Substitutions in a minibinder directed at a Minwuia DUF3572 protein

The target is a DUF3572 domain-containing protein from Minwuia sp., possibly represented here by a single domain. Its sequence is: MRDERPTIMALNAVQHIAADEHLLSAFVQQAGVTPAEVRDRIMEPEFQAGVMDFIMGDEQLALDFCAAFGHPPESLKAVRRALPGAGTEYY

The site is a mostly helical surface that mixes nonpolar and polar side chains. The starting design is a 92-residue minibinder with the sequence: SEEEELKKIARKKLREFSKDAPAEVNKLYAALQLKMNEGEPITEEDIEEVLDAVQEYIDEEVSPSEKEKREKLFDELEEFLEELIEEQEEEQ

Folding the sequences together gives this model.
Amino acid sequence: MRDERPTIMALNAVQHIAADEHLLSAFVQQAGVTPAEVRDRIMEPEFQAGVMDFIMGDEQLALDFCAAFGHPPESLKAVRRALPGAGTEYY
Amino acid sequence: SEEEELKKIARKKLREFSKDAPAEVNKLYAALQLKMNEGEPITEEDIEEVLDAVQEYIDEEVSPSEKEKREKLFDELEEFLEELIEEQEEEQ
């Protein structure tokens, strides 16, 4: 069964980040990637999880993103749980 | 600048289409946005890929009552992307 909601939200988040050169710069620095690598890896669930972590790490950014794309802010945690690594980093 | 205003318009249009678009279309919108932000040239192939995917989505998934509205937005996006490519060529 395929649920596209986490993927679509992560893609919306990339678009939101890419629309602001300061956000994009902060994200690629945090993730240790280039913008070209973002395009190559954008469909990887592990990469998408990192995008959502970046968005969720700043309350105002998360609220701005949700308002821009029409997502309920309470859905962010549900989407993050559907992506890899939500609770596995403690191995 | 005129290029930055075009990017603002494209961002707004891409966001409007993204709200109801499937993942494959949203992937292409995000890729375009990344290229525009980094100043990487948008190619004719990029535009064809985006417009083909959007047109297919409109033909297959948009209700008949909303089709005219979405096709108008499609035409606006197409016109904008063509202007963007023309501006890139003038910078050469």
């Amino acid at each position: 069964m395929r649920d596209e909601r986490p993927t679509i939200m992560a893609l919306n988040a990339v678009q939101h980040i890419a629309a602001d050169e300061h956000l994009l710069s902060a994200f690629v620095q945090q993730a240790g990637v280039t913008p070209a690598e973002v395009r190559d890896r954008i469909m990887e669930p592990e990469f998408q999880a990192g995008v959502m972590d970046f968005i969720m790490g700043d309350e105002q950014l998360a609220l701005d993103f949700c308002a821009a794309f029409g997502h309920p802010p309470e859905s962010l945690k549900a989407v993050r749980r559907a992506l890899p690594g939500a609770g596995t980093e403690y191995y | 600048s005129e290029e930055e205003e075009l990017k603002k318009i494209a961002r707004k249009k891409l966001r409007e289409f993204s709200k109801d678009a499937p993942a494959e279309v949203n992937k292409l919108y995000a890729a375009l946005q990344l290229k525009m932000n980094e100043g990487e040239p948008i190619t004719e192939e990029d535009i064809e890929e985006v417009l083909d995917a959007v047109q297919e989505y409109i033909d297959e998934e948009v209700s008949p009552s909303e089709k005219e509205k979405r096709e108008k937005l499609f035409d606006e996006l197409e016109e904008f992307l063509e202007e963007l490519i023309e501006e890139q060529e003038e910078e050469q």

All structures and binding effects described here are computed predictions rather than measurements. At the start, binder helix 2 runs across target Leu11, Val14, Gln15, Ala18 and Arg39, while helix 1 meets target Ala19, Ala68 and Phe69. Each mutant is made from the best design so far and compared with it, and substitutions are carried forward only where stated.

With A31L, the binder likely ranks above the starting design. Binder Ala31, in helix 2, only grazes target Arg39, whereas leucine packs against both Arg39 and Ile42. Binder Leu34 and Lys35 give up their packing on target Arg39, but the longer nonpolar side chain probably compensates by filling space that alanine leaves open. A31L is carried forward.

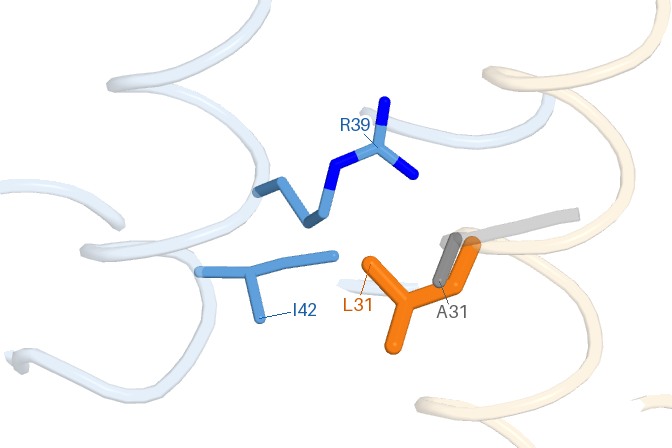
A31L beside target Arg39 and Ile42, with the old side chain in gray, the new one in orange and target residues in blue. Dashes in these pictures mark polar contacts in a single prediction; the discussion ignores those that don't recur across predictions.

If L14R + K35E is introduced, binding is predicted to weaken greatly. Binder position 14, in helix 1, brushes target Gln15 as either residue, and position 35, in helix 2, has no stable target contact before or after. Elsewhere, hydrogen bonds to target Asn12 and Gln15 disappear, suggesting an indirect effect.

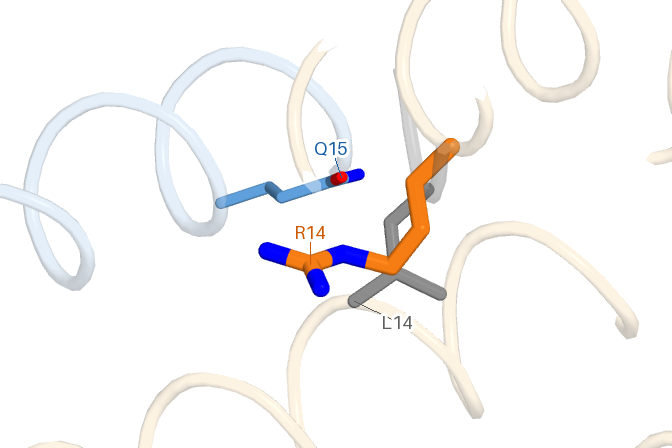
L14R beside target Gln15.

Given N26H, binding is expected to diminish. Binder Asn26, in helix 2, rests on target Leu11 and hydrogen-bonds to Asn12. Histidine keeps both and adds contacts with target Ile8 and Gln15, but binder Arg15 and Ser18 lose their hydrogen bonds to that glutamine. The ring may gain its contacts at the expense of helix 1.

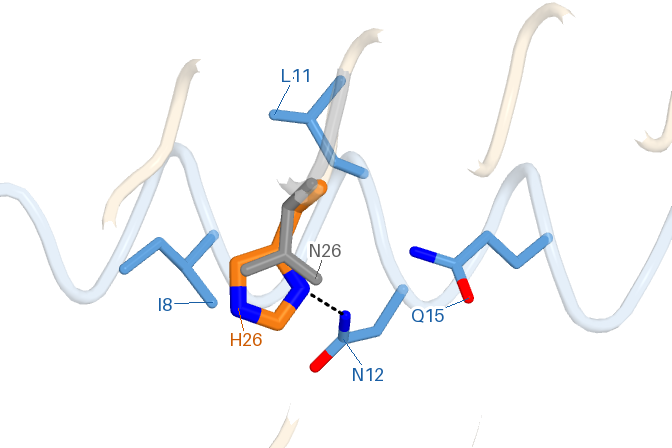
N26H with target Ile8, Leu11, Asn12 and Gln15.

The R15N + K27W mutant is predicted to associate with the target far less readily than the best design so far. In helix 1, asparagine keeps binder Arg15's contact with target Phe69 but loses Ala68 and the backbone hydrogen bond to Gln15. In helix 2, binder Lys27 spans target Leu11, Ile42 and Met43, while tryptophan meets only Met43. A rigid ring may follow this surface poorly, although either substitution could be responsible.

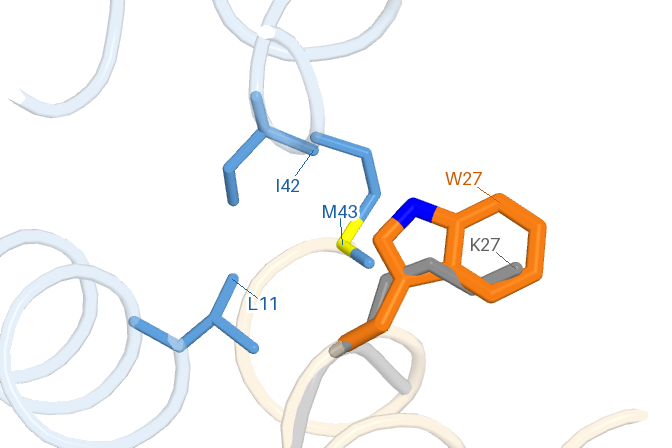
K27W with target Leu11, Ile42 and Met43.

In the S18T mutant, predicted recognition of the target is poorer. Binder Ser18, in helix 1, hydrogen-bonds to target Gln15, which threonine scarcely reaches. Target Gln15 bonds to binder Asn26 instead, so the added methyl group may disturb a closely fitted polar cluster.

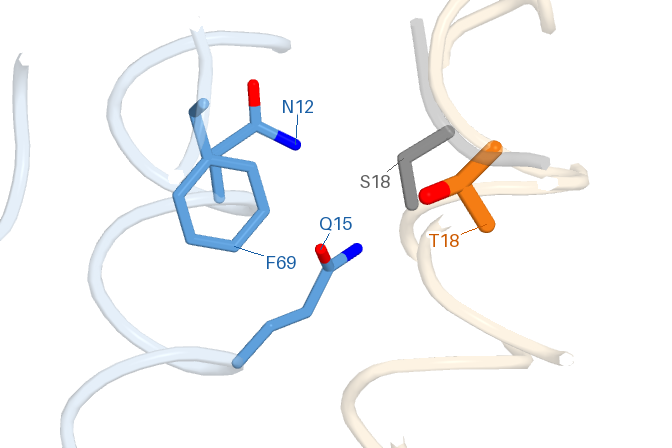
S18T with target Asn12, Gln15 and Phe69.

With K35Q, the binder likely ranks below the best design so far. Neither side chain at this helix 2 position holds a target contact, so direct interactions do not explain the result. Nearby, binder Lys27 and Ala30 lose their packing against target Ile42 and Gln15, respectively.

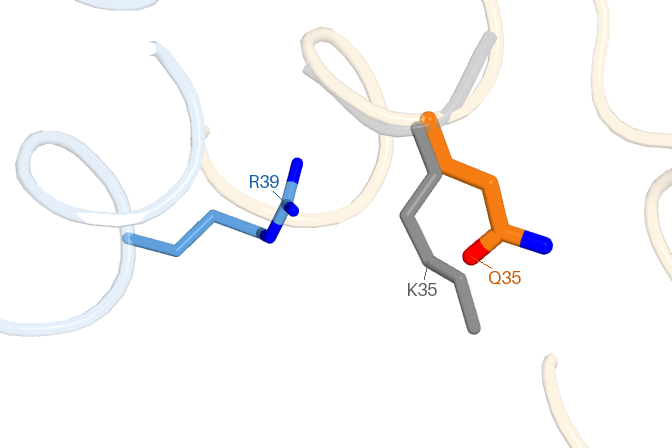
K35Q near target Arg39.

If A30M is introduced, binding is expected to weaken. Binder Ala30, in helix 2, sits against target Val14 and Gln15, and methionine also reaches Leu11 and Ile42. However, binder Lys27 and Leu31 both lose target Ile42, suggesting that the larger side chain displaces its neighbors.

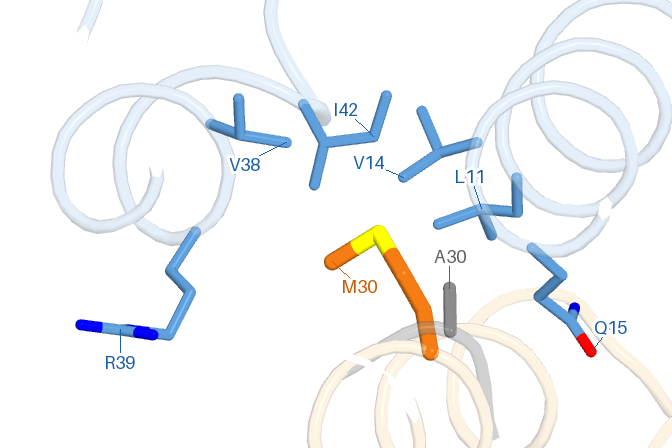
A30M among target Leu11, Val14, Gln15 and Ile42.

Given L14N + A23M, modelled binding is diminished. Asparagine at binder position 14 loses leucine's faint contact with target Gln15. Binder Ala23, early in helix 2, touches target Glu4, and methionine extends to Thr7, Ile8 and Met43. Packing on target Ala68 and Ile42 is reduced elsewhere, and the effects of the two substitutions cannot be separated.

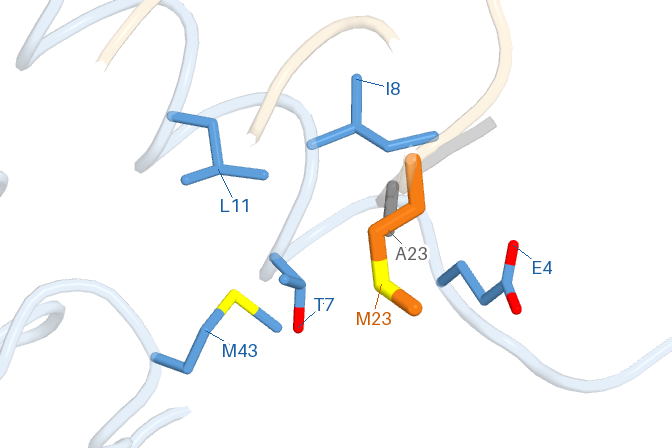
A23M with target Glu4, Thr7, Ile8 and Met43.

The P22V + Q33H mutant is predicted to associate less readily. Binder loop position 22 skims target Glu4 and Ile8 as either residue. Binder Gln33, in helix 2, lies across target Gln15, Ala18 and Ala19, but histidine retains only Gln15. That lost packing, or a loop loosened by removing proline, could account for the decline.

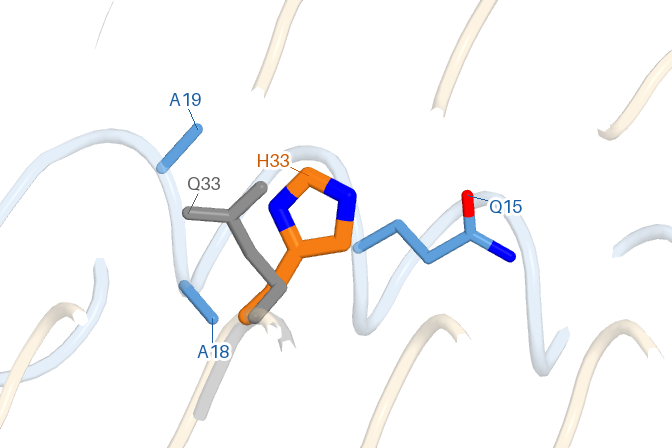
Q33H with target Gln15, Ala18 and Ala19.

In the L14Q mutant, computed recognition is poorer. Binder Leu14 makes only glancing contact with target Gln15, and glutamine makes no lasting contact. Every mutant with a polar residue here has fared worse, so leucine may help position helix 1 through packing within the binder.

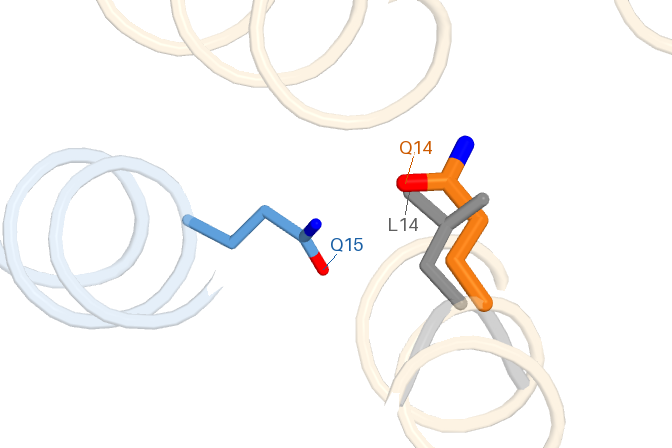
L14Q near target Gln15.

With K35E alone, the binder likely ranks below the best design so far. Glutamate might seem a natural partner for nearby target Arg39, yet, like lysine, it forms no persistent contact, and the cause of the decline is unclear. The larger drop for L14R + K35E suggests that L14R adds a penalty of its own.

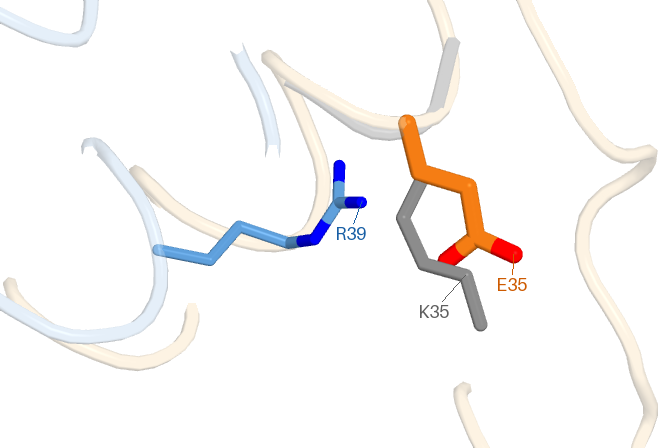
K35E near target Arg39.

If S18N is introduced, binding is predicted to weaken. Asparagine preserves serine's hydrogen bond to target Gln15, but binder Arg15 and Ala30 lose their contacts with that residue, as they do with threonine. Small size therefore seems to matter more at binder position 18 than the hydrogen bond itself.

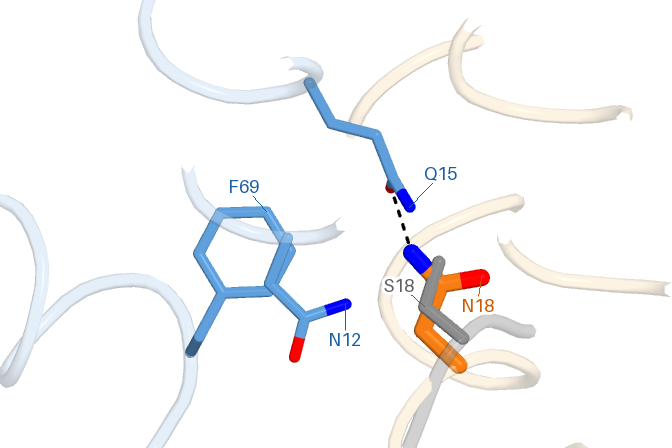
S18N with target Asn12, Gln15 and Phe69.

Given L34H, binding is expected to be greatly diminished. Binder Leu34, in helix 2, nestles among target Val14, Ala18, Leu24 and Val38. The mutant cannot be placed reliably on the target, so its contacts are unknown, but a polar ring probably suits this hydrophobic pocket poorly.

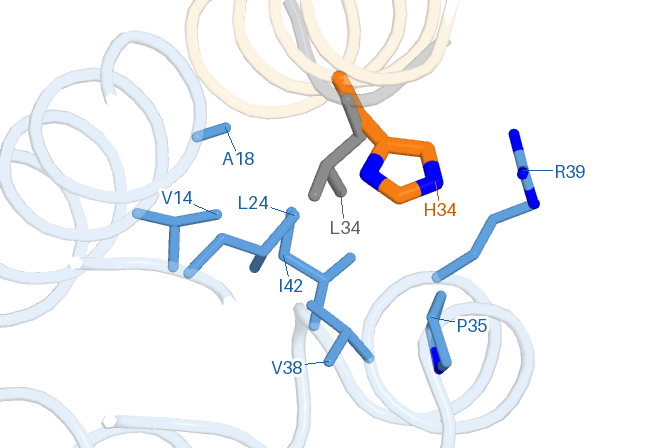
L34H laid onto the earlier design's pose, among target Val14, Ala18, Leu24 and Val38.

The A30Q mutant is predicted to associate far less readily. Alanine fits against target Val14 and Gln15, whereas glutamine yields no trustworthy bound arrangement. Together with A30M, this suggests that helix 2 approaches too closely here for a long side chain, especially a polar one.

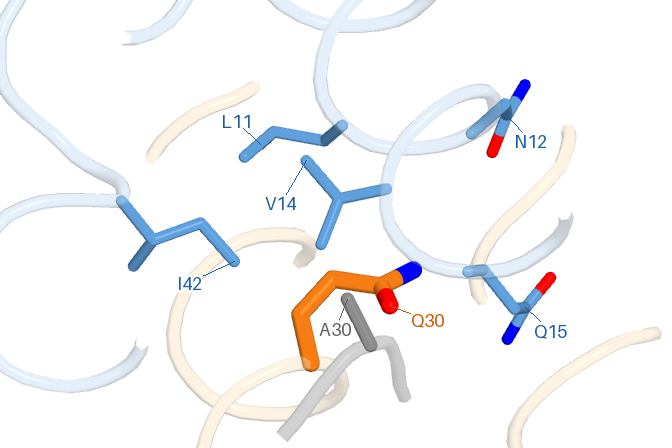
A30Q with target Leu11, Asn12, Val14, Gln15 and Ile42.

In the K27L mutant, modelled recognition is poorer. Leucine covers target Leu11, Ile42 and Met43 just as lysine does, but binder Glu24 now lies close to the similarly charged target Glu4. Lysine may serve twice, packing with its flexible hydrocarbon stem while its positive tip offsets the nearby acids.

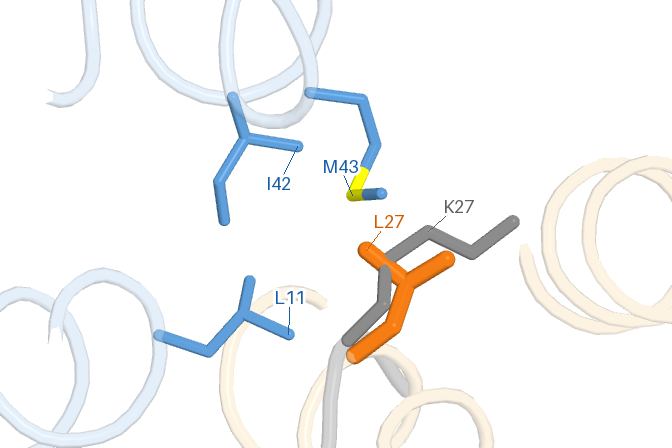
K27L with target Leu11, Ile42 and Met43.

With R15Q, the binder likely ranks alongside the best design so far. The new glutamine keeps the backbone hydrogen bond to target Gln15 and the packing on Phe69, but not Ala68. Binder Ser18 and Lys19 also settle against target Phe69, perhaps compensating. The substitution is not retained.

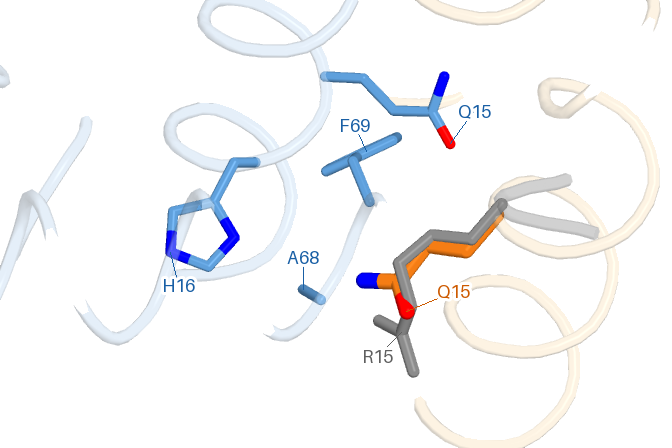
R15Q with target Gln15, His16, Ala68 and Phe69.

If S65E is introduced, binding is predicted to improve. Binder position 65 lies in helix 4, away from the target as either serine or glutamate, so its contacts offer no explanation. Elsewhere, binder Ser18 and Lys19 gain target Phe69 and binder Leu34 regains target Arg39, while binder Arg15 loses its backbone hydrogen bond to target Gln15. Glutamate may act through helix stability or overall charge. S65E is carried forward with A31L.

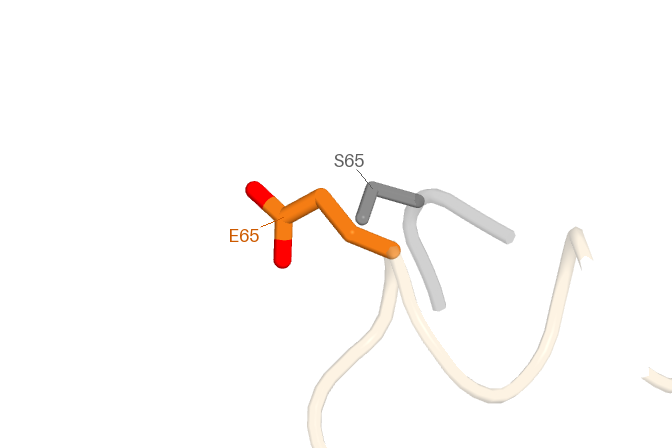
S65E, with no target residue close enough to be drawn.

Given K19N + N37M, binding is expected to be much diminished. In helix 1, asparagine largely gives up binder Lys19's packing on target Phe69. In helix 2, binder Asn37 contacts target Ala18, and methionine spreads further over Ala19, Asp20, Glu21 and Leu24, while binder Gln33 loses target Ala18 and Ala19. Crowding by methionine or reduced cover of target Phe69 could be the cause.

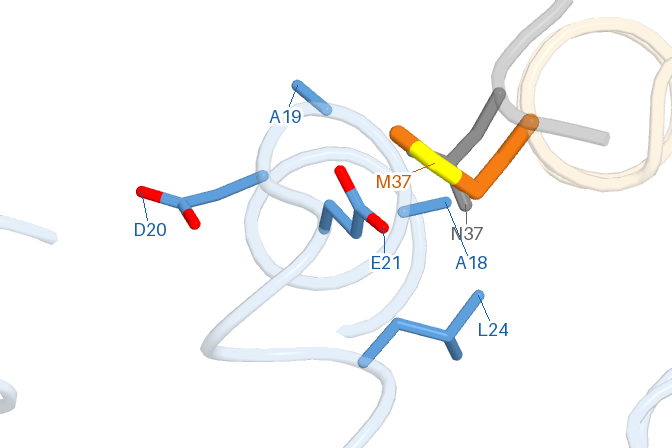
N37M with target Ala18, Ala19, Asp20, Glu21 and Leu24.

The R11T + L81F mutant is predicted to associate more readily than the best design so far. Binder Arg11, in helix 1, rests on target Ala19, which threonine only grazes, and position 81, in helix 4, has no stable target contact as either residue. Binder Ser18 loses its hydrogen bond to target Gln15, and binder Asn37 its packing on target Ala18. The contacts thus do not explain the gain; better internal packing is possible, but neither substitution can be credited alone. Both are carried forward.

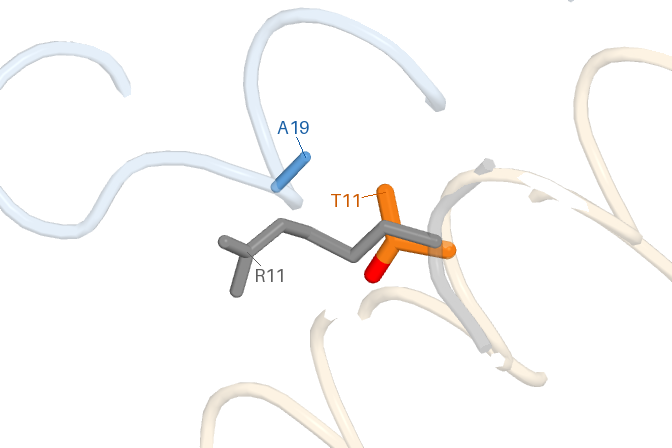
R11T beside target Ala19.

The best design overall carries R11T + A31L + S65E + L81F. It is predicted to bind far better than the starting design, with a confidently modelled interface. Its sequence is: SEEEELKKIATKKLREFSKDAPAEVNKLYALLQLKMNEGEPITEEDIEEVLDAVQEYIDEEVSPEEKEKREKLFDELEEFFEELIEEQEEEQ

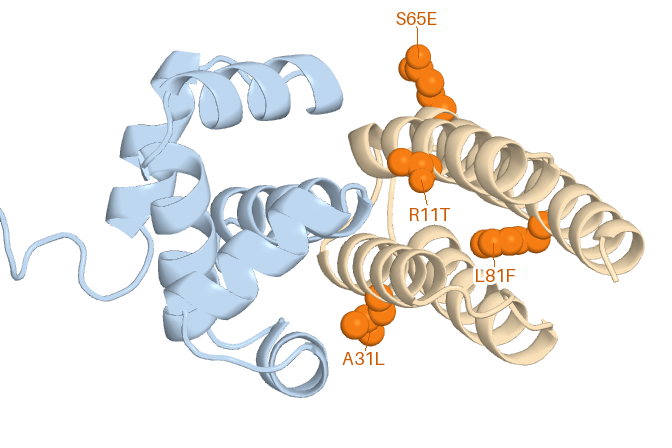
The final complex, with the target in pale blue, the binder in pale orange and side chains that differ from the start as orange spheres.

For this target, the predictions favor an interface carried by binder helix 2. They favor leucine at 31 against target Arg39 and Ile42, leucine at 34 against target Ala18, Leu24 and Val38, and a small alanine at 30 over target Val14 and Gln15. Around this core, flexible binder Lys27 covers target Leu11, Ile42 and Met43, and binder Gln33 covers target Gln15, Ala18 and Ala19. In the final model, binder Asn26 and Asn37 hydrogen-bond to target Asn12 and the Ala18 backbone, respectively, and binder Glu38 forms a salt bridge with target Arg39. Helix 1 covers target Phe69 with arginine or glutamine at 15, a small serine at 18 and lysine at 19.

The predictions disfavor larger side chains at binder positions 18, 26 and 30, a polar ring at 34, and replacement of Lys27. They also favor keeping binder Leu14 and Lys35 despite their scant contact with the target. Extra contacts at one position tend not to help when neighboring residues lose theirs, whereas a substitution away from the interface can improve predicted binding.